# Mutational analysis of a minibinder against a VOC domain-containing protein

The target was a VOC domain-containing protein from Novosphingobium.

Target sequence: MDILSGIFHHGTIVDNLEDAMADITCATGVTWSPIRAFDPLRVWTPEGGRGEAWLRVAYSRPGPIRFELVETPKGTPYDVLRTGDNSHIGVWVDNVGDALDLLCAQGWQVLIAGASPRHRYGSMAYIRRENGPVIELVGKEIAPMLEEWWG

Starting binder sequence: SMSAQELLKKLIKLLVKALKKAKDEEAKEIVERLLNYLVNIYNAAFDDDYDIDEEVKKFKELLKELYKKDGDKEIYEEIMELFEEFVEEIKKER

Folding the sequences together gives this model.
């Protein structure tokens, strides 16, 4: 499997979304999608099962590879992603469950997903190995919705 | 017969079309909420702790609200038909 062929974003959890957007625009000249709120986003983790998170998100413009900035309060299942520099690489996959069958067999571990393994993780999953990078697998079935949002 | 994933993709494309045709900001908000419900239903559909029937009811109620605002019978019926098929596939997979 060539996971790197589908890279479409570098994501970072930030303390203040508007401040981070302005700083990156100042440094790079990118513009941003409208801010989208997920209130709530339903999630699953191995330790906690079903849970909810609350996110405010923006993607940089133009693509094809974008910055993603995520503002989220502490104290939700999304805290599992507060590791290292709070960042991840986002990757399109045809099917999250199929990708994870292969990647988990190679020692990747799920941090948080849209649904449980019994339900094929839903439309996204965050994974890592030990102290390696965090990778977000995103199912292509939701790409038309995201592309309409970020332009 | 299409899988739930394939039906989800078709429904998202149809709702994106509805978003582009929305007549005012209120209609756009309704379509955005429908998209969020749809993805949440897909992701939650197999979770024993969630009442999928209640979420399905909420999606249908919101879709009827959109129809009342824009009067587009053809897009309403097309979305409803695909959504019913989507729910049926999800329940088969439970």
């Amino acid at each position: 499997m060539d996971i790197l062929s589908g890279i479409f974003h570098h994501g970072t959890i930030v303390d203040n979304l508007e401040d981070a957007m302005a700083d990156i625009t100042c440094a790079t000249g990118v513009t941003w999608s409208p801010i989208r709120a997920f209130d709530p986003l339903r999630v699953w983790t191995p330790e906690g099962g079903r849970g909810e998170a609350w996110l405010r998100v923006a993607y940089s413009r133009p693509g094809p590879i974008r910055f993603e900035l995520v503002e989220t309060p502490k104290g939700t299942p999304y805290d599992v992603l507060r590791t290292g520099d709070n960042s991840h690489i986002g990757v399109w996959v045809d099917n999250v469950g199929d990708a994870l069958d292969l990647l988990c067999a190679q020692g990747w571990q799920v941090l948080i997903a849209g649904a449980s393994p019994r339900h094929r993780y839903g439309s996204m999953a965050y994974i890592r190995r030990e102290n390696g990078p965090v990778i977000e697998l995103v199912g292509k079935e939701i790409a038309p919705m995201l592309e309409e949002w970020w332009g | 017969s299409m899988s739930a994933q394939e039906l989800l993709k078709k429904l998202i494309k149809l709702l994106v079309k509805a978003l582009k045709k929305a007549k005012d900001e209120e209609a756009k908000e309704i379509v955005e909420r429908l998209l969020n419900y749809l993805v949440n239903i897909y992701n939650a559909a197999f979770d024993d702790d969630y009442d999928i029937d209640e979420e399905v009811k909420k999606f249908k109620e919101l879709l009827k609200e959109l129809y009342k605002k824009d009067g587009d019978k053809e897009i309403y019926e097309e979305i409803m038909e695909l959504f019913e098929e989507f729910v049926e596939e999800i329940k088969k997979e439970r």

All structures and outcomes were computed from models of the interface, not measured.

## 1. Ile12 to Glu and Glu55 to Arg

With Ile12 changed to Glu and Glu55 to Arg, the binder was predicted to bind less strongly than the starting design, which remained the incumbent. Ile12, in helix 1, had rested against target Ile142, Pro144 and Met145, while Glu55, in helix 3, had formed a salt bridge with target Arg42. The mutant could not be placed reliably on the target. A charge on a nonpolar patch and repulsion between arginines were both plausible causes.

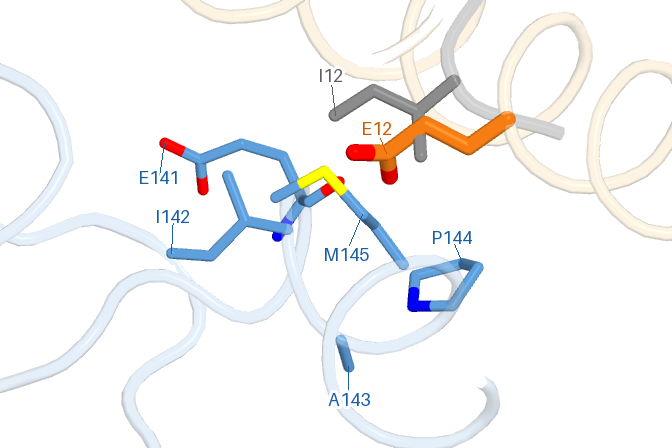
Binder Ile12 to Glu near target Glu141, Ile142, Pro144 and Met145, with the old side chain gray, the new one orange and target residues blue. These views use one predicted model apiece and draw its polar contacts as dashes; only those that persist from model to model count as bonds in the text.

## 2. Tyr50 to Val

Mutating Tyr50 to Val gave a binder modelled as about as tight as the incumbent, and the change was not kept. This loop tyrosine had lain against target Arg42, which the shorter valine scarcely reached. Binder Gln5 and Asn43 also lost hydrogen bonds to the target backbone, yet these losses apparently cost little.

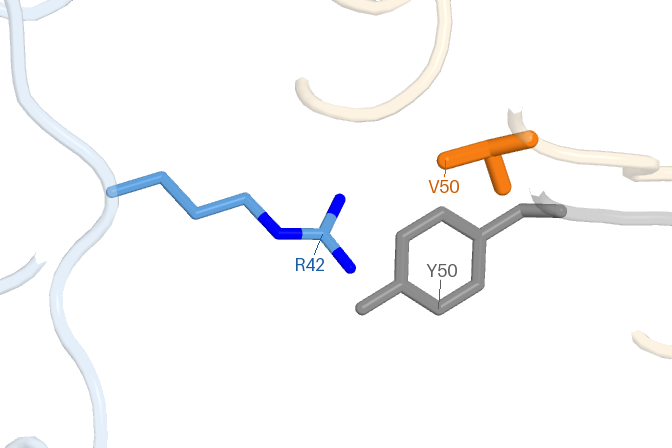
Binder Tyr50 to Val beside target Arg42, with the old binder superimposed on the new pose.

## 3. Ala44 to Thr

The Ala44 to Thr mutant was expected to bind on par with the incumbent and was not adopted. Ala44, in helix 2, had only grazed target Arg42 and Arg50, so there may have been little to lose. The mutant's placement was too uncertain to show what the threonine did.

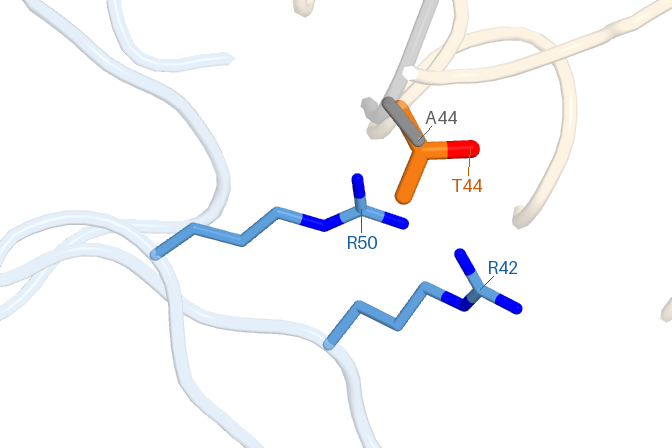
Binder Ala44 to Thr near target Arg42 and Arg50.

## 4. Leu19 to Tyr

In the models, the Leu19 to Tyr mutant seemed to bind more strongly, and it became the incumbent. Both side chains, projecting from helix 1, lay against target Glu148, although binder Lys20 lost its contact there. In helix 2, binder Glu32 settled against target Arg36, and binder Asn36 and Asn40 gained hydrogen bonds to the backbone of target Pro40 and Arg42, respectively. The larger ring may thus have helped indirectly, by adjusting how the neighbouring helix sat.

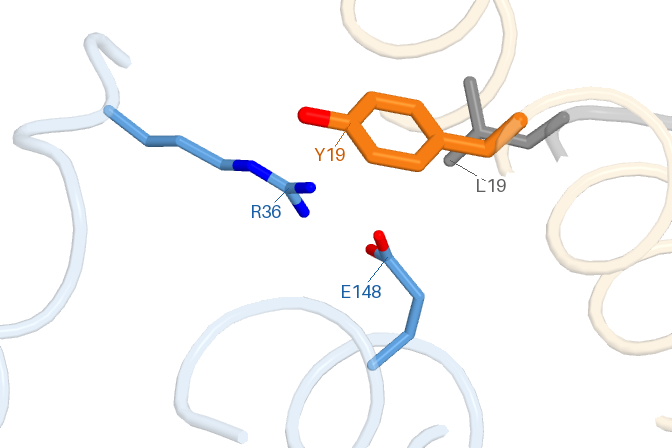
Binder Leu19 to Tyr with target Arg36 and Glu148.

## 5. Glu32 to Phe

For Glu32 to Phe, the computed result was a large gain in binding, and this mutant became the incumbent. Glu32, in helix 2, had formed a salt bridge with target Arg36. Phenylalanine gave up that pairing but still lay against the arginine and also reached target Phe38 and Trp149. Covering this aromatic patch with a nonpolar ring was probably worth more than the charge pair. Binder Tyr19 gained a hydrogen bond to target Arg36, and binder Val16 met target Pro144 and Met145, while binder Gln5 lost its hydrogen bonds.

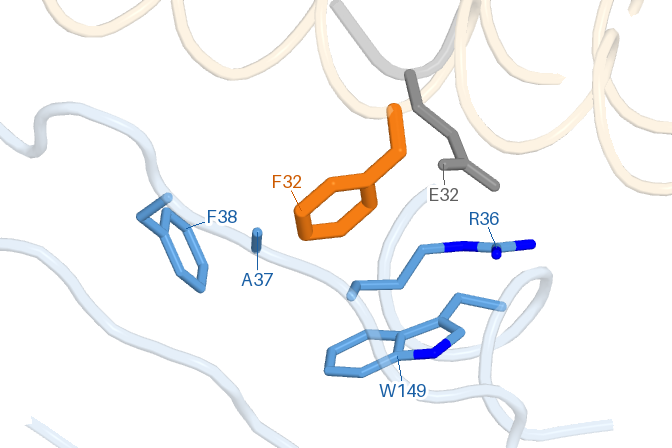
Binder Glu32 to Phe with target Arg36, Phe38 and Trp149.

## 6. Val39 to Asn

When Val39 was changed to Asn, the binder was predicted to bind less strongly, so valine stayed. This helix 2 residue had brushed target Ser123 and Ile142, and asparagine retained only the light contact with the serine. Binder Lys9 lost contact with target Glu141, and the backbone of binder Tyr42 lost its hydrogen bond to target His119. A polar amide may have been poorly suited to this partly nonpolar site.

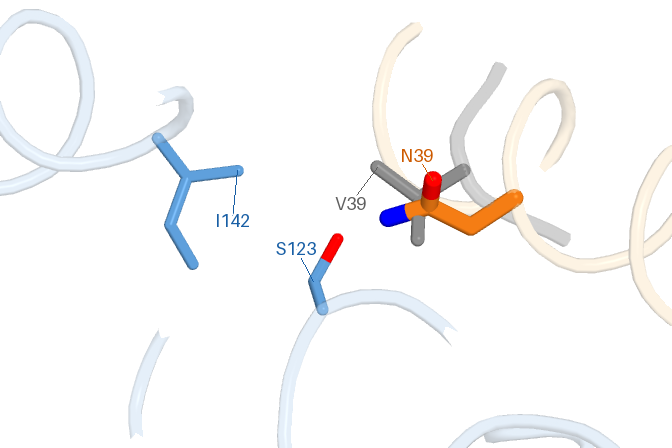
Binder Val39 to Asn near target Ser123 and Ile142.

## 7. Lys20 to Tyr and Lys28 to Ser

Combining Lys20 to Tyr with Lys28 to Ser produced a binder modelled as far looser than the incumbent, and both mutations were dropped. Lys20, in helix 1, had lain against target Glu148, which the neutral tyrosine hardly met. In helix 2, Ser28 formed a hydrogen bond to target Arg36, which Lys28 had only skimmed, but binder Tyr19 lost its own bond to that arginine. Binder Val16 and Tyr19 also lost contact with target Met145. The losses apparently outweighed the gains, although neither mutation could be blamed alone.

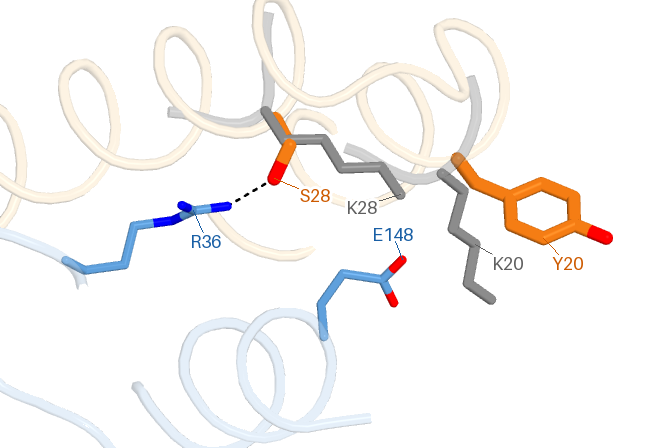
Binder Lys20 to Tyr and Lys28 to Ser with target Arg36 and Glu148.

## 8. Phe46 to Thr and Asp47 to Ile

The mutant carrying Phe46 to Thr and Asp47 to Ile was expected to show weaker binding than the incumbent and was set aside. In this binder loop, Thr46 preserved the phenylalanine's contact with target His119 and added hydrogen bonds to it, although binder Tyr42 lost its backbone bond there. Ile47 could not replace the aspartate's salt bridge to target Arg50. That lost charge pair was a likely cause, but it was not tested separately.

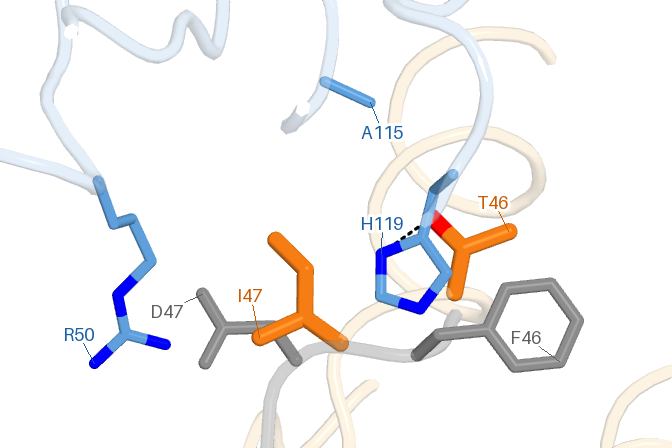
Binder Phe46 to Thr and Asp47 to Ile with target Arg50, Ala115 and His119.

## 9. Lys20 to Ala

The Lys20 to Ala mutant appeared in the predictions to bind less strongly than the incumbent, so lysine was retained. Alanine barely reached target Glu148, against which the lysine had rested. As with tyrosine at this position, the result suggested that a long, positively charged side chain suited the acidic neighbour.

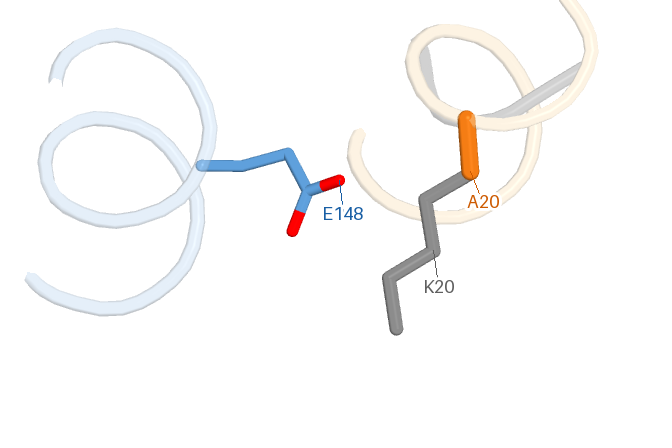
Binder Lys20 to Ala beside target Glu148.

## 10. Glu25 to Arg

Binding was computed for Glu25 to Arg, and the result was a large loss relative to the incumbent, which stood. Glu25, in helix 2, had touched target Pro34 and formed a salt bridge with target Arg36. The new arginine made no lasting target contact, probably because reversing the charge turned attraction into repulsion. Binder Val31 also lost contact with target Met145.

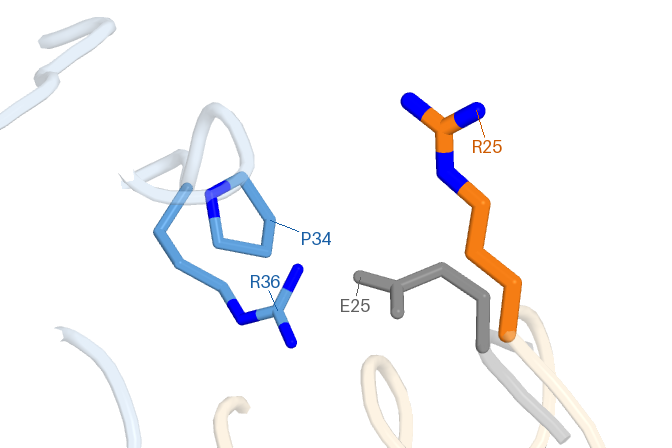
Binder Glu25 to Arg near target Pro34 and Arg36.

## 11. Phe32 to Ala and Tyr42 to Met

With Phe32 changed to Ala and Tyr42 to Met, both in helix 2, the binder was predicted to bind far less strongly, and neither change was kept. Ala32 still touched target Arg36 but fell short of target Phe38 and Trp149. Met42 lay against target Ser123, abandoning the tyrosine's packing and backbone hydrogen bond with target His119, and the whole binder shifted. This was consistent with Phe32 acting as an anchor, although the second mutation may have contributed.

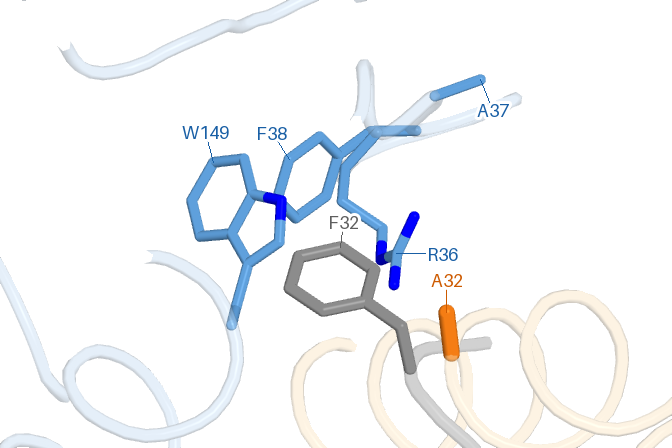
Binder Phe32 to Ala with target Arg36, Phe38 and Trp149.

## 12. Glu25 to Pro and Phe32 to Tyr

Pairing Glu25 to Pro with Phe32 to Tyr gave a binder modelled as far looser than the incumbent, and it was discarded. Proline removed the salt bridge to target Arg36 and may have disturbed helix 2. Tyr32 kept contact with that arginine but not with target Phe38 or Trp149, perhaps because its hydroxyl fitted the nonpolar patch poorly. Binder Tyr19 also came away from target Met145 and Trp149. Renewed hydrogen bonds from binder Gln5 did not compensate, and the effects of the two mutations could not be separated.

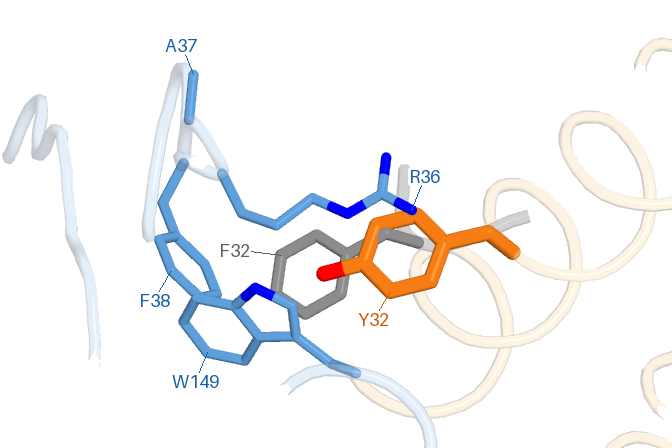
Binder Phe32 to Tyr with target Arg36, Phe38 and Trp149.

## 13. Leu82 to Thr

The Leu82 to Thr mutant was expected to bind about as well as the incumbent and was not carried forward. Neither side chain at this helix 4 position made sustained contact with the target, which probably explained the tolerance. Binder Asn36 gained a hydrogen bond to the backbone of target Asp39, without evident benefit.

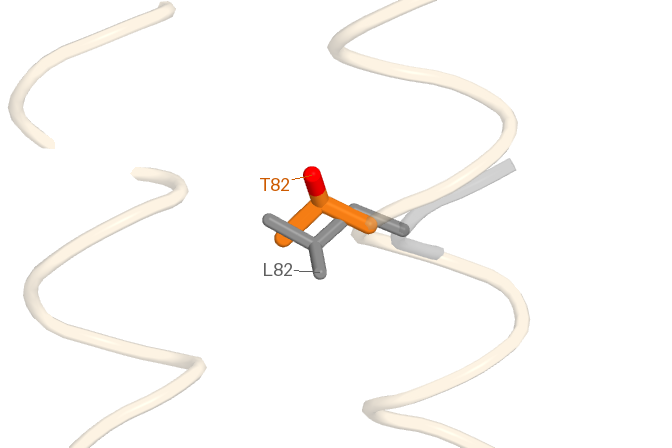
Binder Leu82 to Thr, with no target residue near enough to be drawn.

## 14. Val16 to Ile and Asp48 to Ala

The mutant with Val16 to Ile and Asp48 to Ala seemed, as modelled, to bind less strongly than the incumbent and was rejected. In helix 1, Ile16 touched target Pro144, Met145 and Glu148 just as valine had, but binder Lys9 and Ile12 lost contact with target Glu141 and Ile142, respectively. The extra bulk may have nudged the helix away. In the loop, Ala48 gave up a marginal contact with target Arg118, so lost charge attraction could also have mattered.

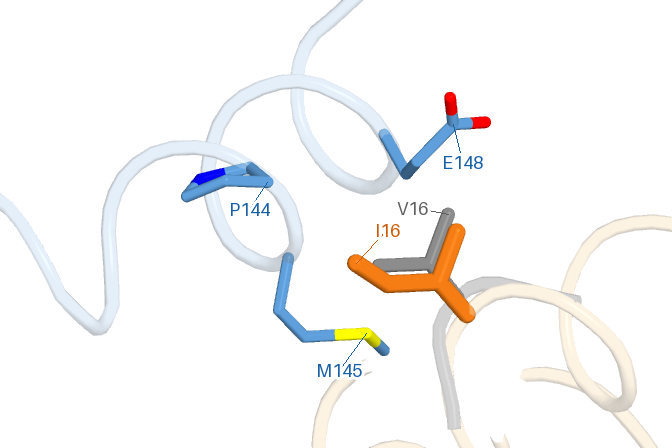
Binder Val16 to Ile with target Pro144, Met145 and Glu148.

## 15. Val16 to Ala and Tyr37 to His

For Val16 to Ala together with Tyr37 to His, the computed result was a gain in binding over the incumbent, and both mutations were kept. Ala16 touched only target Pro144, but binder Ile12 and Lys13 gained contacts with target Glu141 and Pro144, respectively, and binder Asn36 formed a hydrogen bond to the backbone of target Asp39. In helix 2, Tyr37 had grazed that aspartate, whereas His37 made no persistent contact. A smaller residue 16 may have let helix 1 sit more snugly, consistent with the isoleucine result, but neither mutation was tested alone.

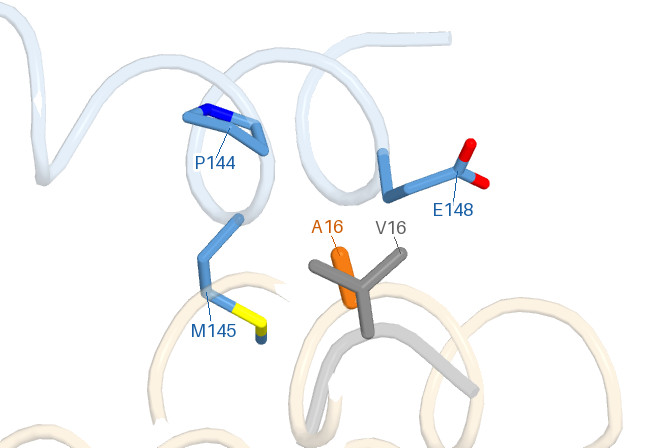
Binder Val16 to Ala with target Pro144, Met145 and Glu148.

## Final design and target preferences

The best design overall carried Val16 to Ala, Leu19 to Tyr, Glu32 to Phe and Tyr37 to His. It was predicted to bind far more strongly than the starting design, through a confidently modelled interface.

Final binder sequence: SMSAQELLKKLIKLLAKAYKKAKDEEAKEIVFRLLNHLVNIYNAAFDDDYDIDEEVKKFKELLKELYKKDGDKEIYEEIMELFEEFVEEIKKER

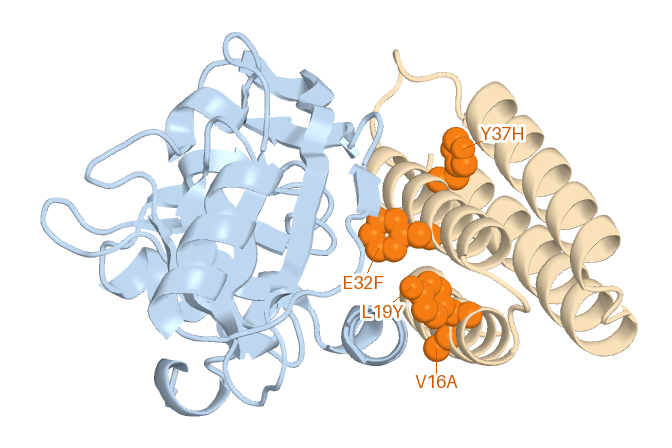
The final complex, with the target pale blue, the binder pale orange and side chains that differ from the start shown as orange spheres.

The predictions favored an aromatic centre, with binder Phe32 against target Arg36, Phe38 and Trp149, and binder Tyr19 spanning target Arg36, Met145, Glu148 and Trp149. Nonpolar binder Ile12, Val31 and Leu35 covered target Met145. Complementary charges lay around this centre: binder Glu25 with target Arg36, binder Lys20 with target Glu148 and, less certainly, binder Asp47 with target Arg50. The amides of binder Asn36, Asn40 and Asn43 bonded to the target backbone, although these positions were never varied.

The models disfavored reversing the charge at binder position 25, shortening Lys20 and replacing the nonpolar Val39 with asparagine. On the evidence of paired mutations only, they also favored keeping binder position 16 small, avoiding charge at position 12 and avoiding alanine or tyrosine in place of Phe32.